The target is an archaeal ArsR family transcriptional regulator.

Target sequence: MQRKKYHPDAYLERKRNVIRGLKARTKILEVMGRANALTIKEVSGLAVLSYSTSRHHLRLLEDEQIVKRKGKRPYKWKITGKGQKRLNQLS

Starting nanobody, numbered sequentially along the chain: EVQLVESGGGLVQPGRSLTLSCAASGFTFSDAIMGWYRQAPGKQRELVAAIYGDVTSYADSVKGRFTISRDNAKNSIYLQMNSLRPEDTALYYCAAIERKTDVIYWGQGTQVTVSS

All structures here, and all verdicts on whether a swap strengthens, weakens or preserves binding, are computed rather than measured.

What does the swap I104V, in the binder's CDR3, do to the starting design?

Result: Predicted binding is about the same, and the starting design remains the running best. I104 has no steady contact with the target, whereas V104 rests against target K41. Meanwhile, binder D102 stops packing against target K41 and P74, and binder R99 loses a hydrogen bond to the backbone of target N36. The gain and losses may cancel.

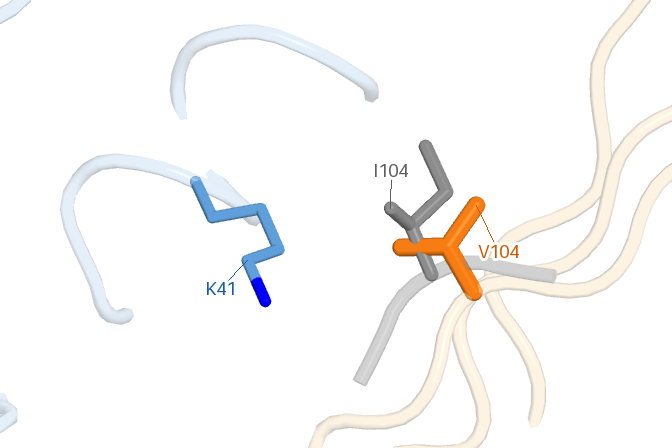
The I104V swap beside target K41, with the old side chain gray, the new one orange and the target blue. Dashes in these pictures mark polar contacts in a single prediction; the discussion ignores those that don't recur across predictions.

How does a variant with S30E in CDR1 and I97V in CDR3 compare?

Result: It is expected to be a much weaker binder and is dropped. S30 makes no steady contact, while I97 lies against target K41 and E42. The variant cannot be placed reliably on the target, so its contacts are unknown, and the added charge cannot be judged apart from the shortened side chain.

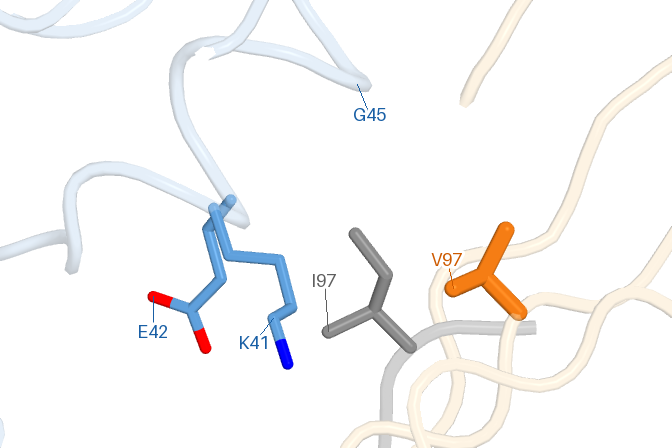
The I97V swap with target K41, E42 and G45.

What if I33L in CDR1 is paired with V55T in CDR2?

Result: The pair makes a far poorer predicted binder, and neither swap is kept. Binder I33 touches target E42 and L46, and binder V55 touches target V31, R34 and L46. No dependable bound arrangement emerges for the variant. Leucine changes the branching and threonine adds a hydroxyl, so either might disturb the nonpolar cover over target L46.

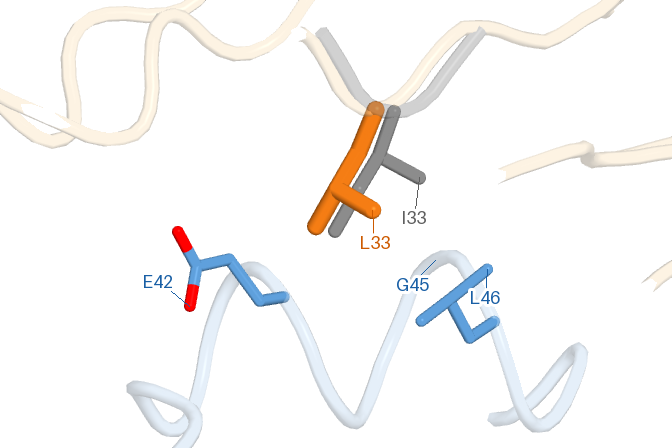
The I33L swap with target E42, G45 and L46.

What follows from two swaps in CDR2, A50D and S57G?

Result: A much weaker binder is expected, so the running best stands. Binder A50 sits against target L46, while binder S57 hydrogen-bonds to that leucine's backbone and touches target A47 and V48. The variant's position on the target is uncertain. Burying a carboxylate beside a leucine could be costly, but the serine hydroxyl disappears at the same time, and neither effect is isolated.

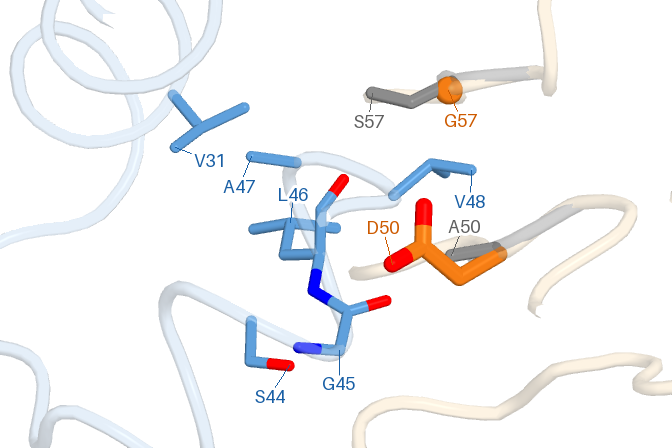
A50D and S57G, laid onto the earlier design's pose, with target V31, S44, G45, L46, A47 and V48.

How does the binder fare with R99H and D102N in CDR3?

Result: It becomes a far poorer predicted binder, and both swaps are discarded. Binder R99 forms a salt bridge with target E42 and hydrogen-bonds to the backbone of target N36 and A37. Binder D102 forms a salt bridge with target K41 and a hydrogen bond with target T39. The variant yields no trustworthy complex, plausibly because two complementary charges go at once, along with arginine's reach.

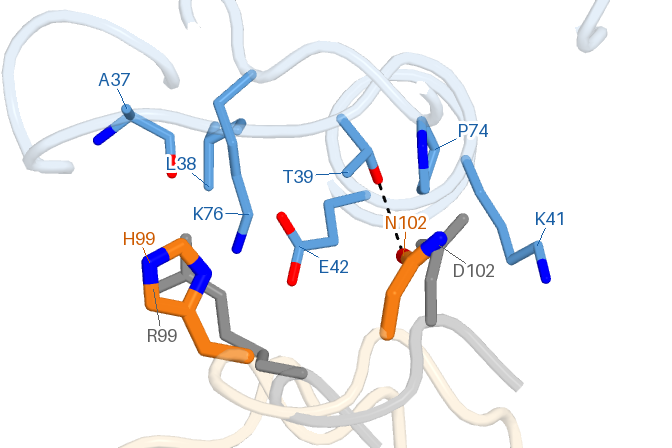
R99H and D102N with target A37, L38, T39, K41, E42, P74 and K76.

And if D102N comes with I33M instead?

Result: This is about as good a predicted binder as the running best, which stays in place. Binder M33 keeps isoleucine's contacts with target E42 and L46 and adds target G45. Binder N102 retains the hydrogen bonds to target T39 and K41 and the packing around them, but being neutral, it loses the salt bridge. The swaps could each be harmless, or they could offset one another.

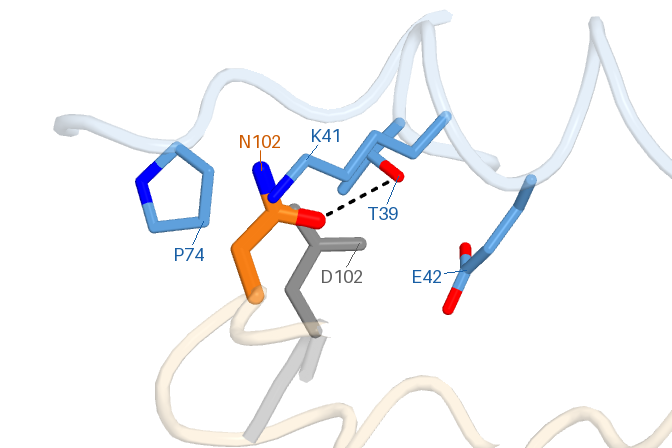
The D102N swap with target T39, K41, E42 and P74.

What does I33M do alone?

Result: The variant is expected to be a stronger binder and becomes the running best. Methionine spans target E42, G45 and L46, and its long, flexible chain probably suits the surface left open by glycine. Elsewhere, binder Y52, S57 and R99 gain packing against target L38, L46 and K76, respectively. Binder A50 and V55 lose touch with target L46, and binder D60 loses its salt bridge to target K27. Comparison with the previous variant suggests that D102N cancels methionine's benefit, perhaps by removing the charge near target K41.

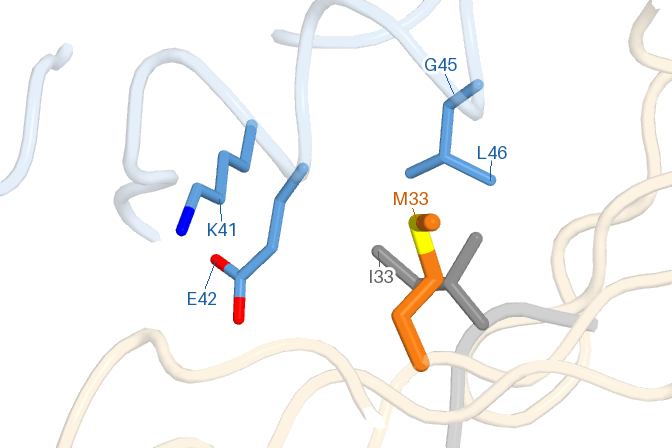
The I33M swap with target K41, E42, G45 and L46.

With M33 in place, what is the effect of Y52F in CDR2?

Result: Predicted binding is essentially unchanged, and tyrosine is retained. Y52 lies against target A35, L38 and L46, while F52 meets target L38, E42 and L46. Both rings reach the two leucines, which suggests that the aromatic surface matters more here than the hydroxyl.

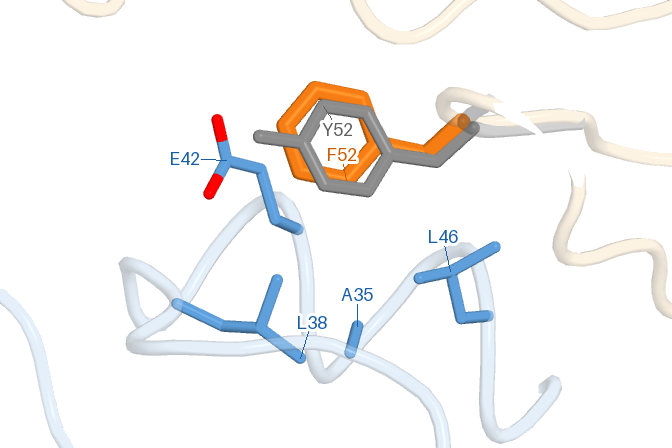
The Y52F swap with target A35, L38, E42 and L46.

What happens with D54T in CDR2 and I104T in CDR3?

Result: Together they give a better predicted binder, the new running best. Binder position 54 has no steady target contact before or after. Binder I104 only grazes target K41, but T104 hydrogen-bonds to it. Binder A50 and S57 also gain contacts with target G45, while binder D102 loses its hydrogen bond to target T39. A hydroxyl partner for the lysine is a plausible source of the gain, although removing the charge at 54 may contribute.

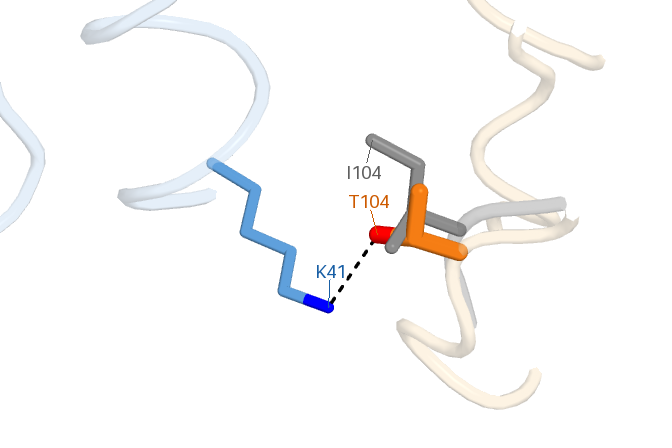
The I104T swap with target K41.

How do the CDR2 swaps A50T and A59L affect this running best?

Result: The variant is expected to be a much weaker binder and is set aside. T50 keeps alanine's contact with target G45 and adds a hydrogen bond to its backbone. L59, like A59, only brushes target V48. However, binder M33 loses target G45, and binder Y52 loses target L38 and L46. The extra bulk may displace neighbouring packing that is worth more than the new bond.

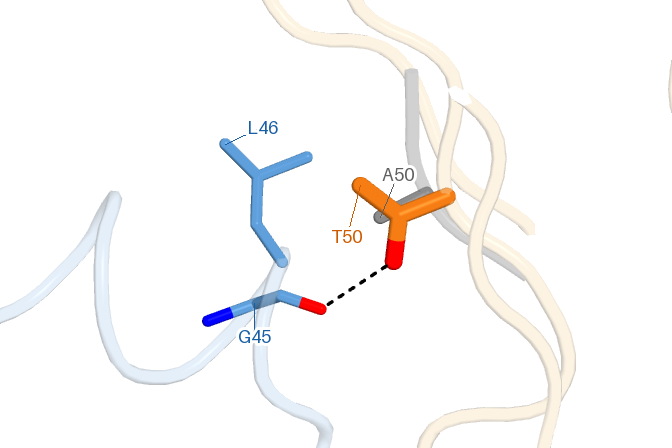
The A50T swap with target G45 and L46.

What does the single CDR3 swap T104G do?

Result: It produces a far poorer predicted binder, so T104 stays. Glycine has no side chain to make threonine's hydrogen bond with target K41, and the variant finds no convincing placement. Since isoleucine and valine are tolerated here in earlier designs without that bond, lost bulk or a looser loop probably matters too.

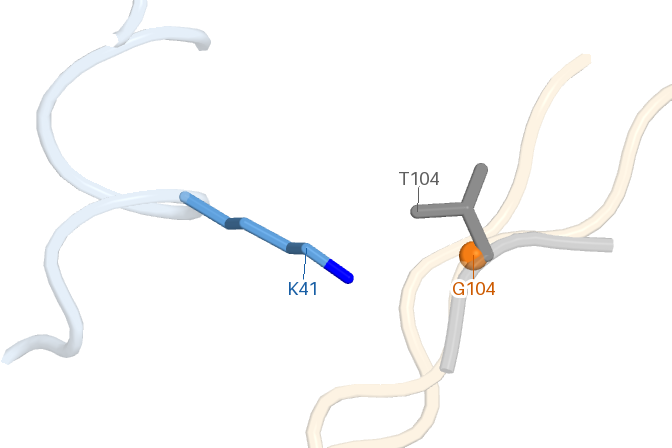
The T104G swap with target K41.

What comes of combining T56L in CDR2 with D102V in CDR3?

Result: This variant is expected to be a far weaker binder and is not carried forward. Binder T56 scarcely reaches target R34, whereas binder D102 lies against target K41 and P74 and hydrogen-bonds to K41 through its own backbone. The new contacts cannot be modelled reliably. A branched, nonpolar valine may suit the lysine's surroundings poorly, but T56L could share the blame.

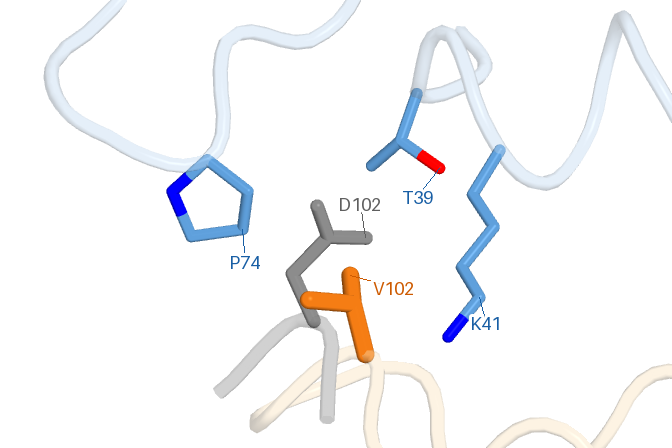
The D102V swap with target T39, K41 and P74.

How does the running best respond to S57G in CDR2 plus I97V in CDR3?

Result: A stronger binder is expected, and this variant takes over as the running best. Binder S57 hydrogen-bonds to the backbone of target G45 and L46, while G57 merely skims target L46 and V48. Binder V97 touches target K41, as I97 does. These contacts do not explain the gain. Both swaps appear earlier in much poorer variants, which casts suspicion on their partners there, S30E and A50D, though the rest of the binder has also changed.

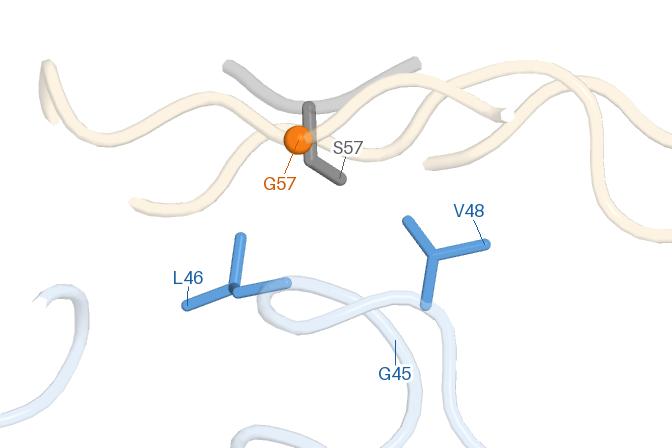
The S57G swap with target G45, L46 and V48.

What about D102Y, alone, in CDR3?

Result: Tyrosine makes a poorer predicted binder, and aspartate is kept. Binder Y102 preserves the contacts with target K41 and P74, adds packing against target T39 and Y51, and hydrogen-bonds to the backbone of target I40. The longer list of contacts does not account for the outcome. As with D102N, the loss of a negative charge near target K41 may be what counts.

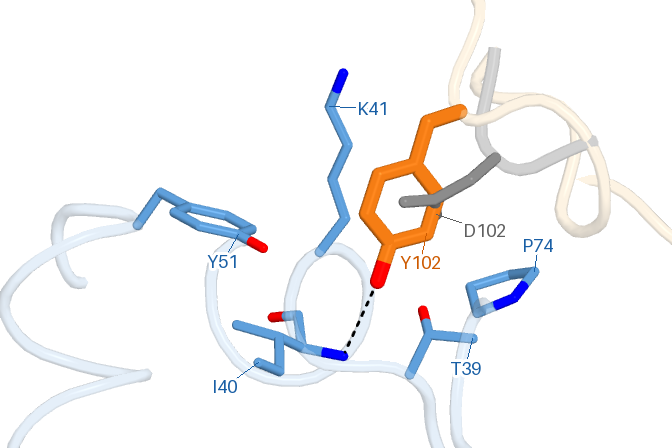
The D102Y swap with target T39, I40, K41, Y51 and P74.

Where do V55W and G57M, both in CDR2, leave the binder?

Result: They leave it a much poorer predicted binder, and the running best is unchanged. Binder V55 nestles against target R34, A35 and L46, with binder G57 lightly touching the target nearby. The variant has no well-defined bound position. Both replacements are much larger, so crowding against the target's helices is a reasonable guess, though neither is tested alone.

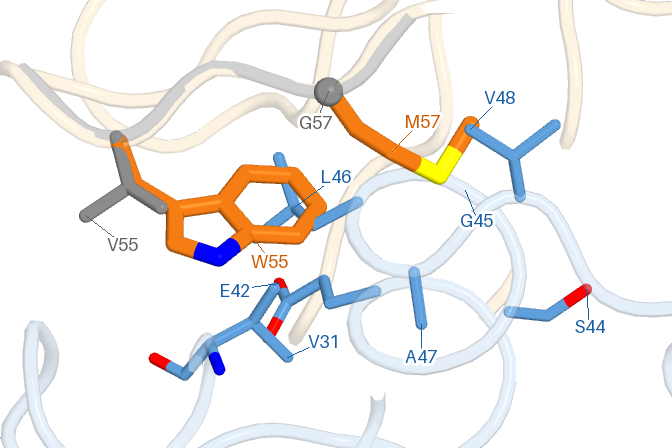
V55W and G57M, laid onto the earlier design's pose, with target V31, E42, S44, G45, L46, A47 and V48.

How does a variant carrying M33N in CDR1 and T104D in CDR3 perform?

Result: It is expected to be a much weaker binder, and neither swap is adopted. Binder D104 replaces threonine's hydrogen bond to target K41 with a salt bridge. Binder N33 touches only target E42, giving up methionine's contacts with target G45 and L46. The lost nonpolar packing seems the likelier cause, but the separate effect of T104D is unknown.

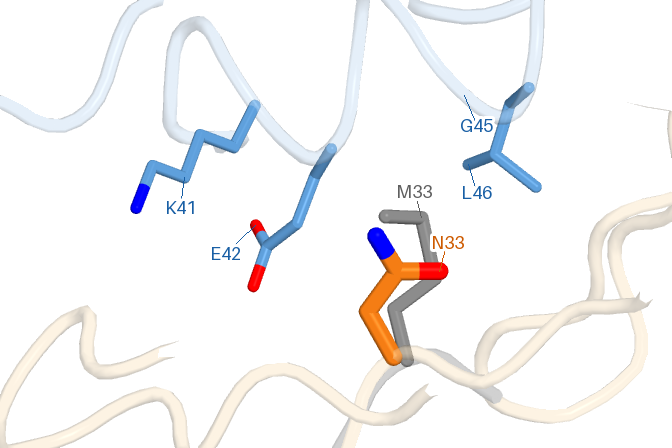
The M33N swap with target K41, E42, G45 and L46.

The best design overall carries I33M, D54T, S57G, I97V and I104T. It is a far better predicted binder than the starting nanobody, and its interface is modelled with confidence.

Final sequence: EVQLVESGGGLVQPGRSLTLSCAASGFTFSDAMMGWYRQAPGKQRELVAAIYGTVTGYADSVKGRFTISRDNAKNSIYLQMNSLRPEDTALYYCAAVERKTDVTYWGQGTQVTVSS

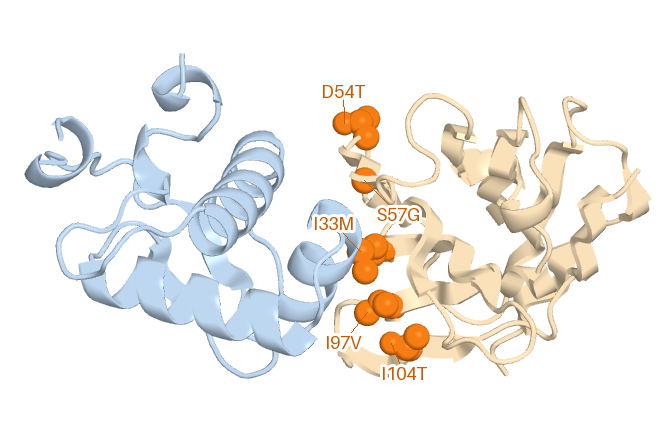
The whole final complex, with the target pale blue, the binder pale orange and the side chains that differ from the start as orange spheres.

The predictions favor a binder that covers two neighbouring patches of this target. Around target G45 and L46, they favor closely fitted, largely nonpolar side chains. Methionine at binder position 33 has the clearest support, since it helps as a single swap. It is joined by binder L47, a small A50, an aromatic ring at 52 and a compact V55. Glycine serves at 57, at least alongside V97.

Around target K41 and E42, the predictions favor complementary charges and hydrogen bonds. Binder R99 pairs with target E42 and reaches the backbone of target A37. Binder V97, D102 and T104 surround target K41, offering nonpolar surface, a nearby negative charge and a hydroxyl.

The swaps to avoid are glycine at binder position 104 and, apparently, neutral replacements for D102. Evidence from paired swaps also argues, less firmly, against a short polar residue at 33, larger or more polar residues at 50 and 55, and giving up R99. An added hydrogen bond or salt bridge does not ensure a better predicted binder, particularly when packing over target G45 and L46 is lost in the same variant.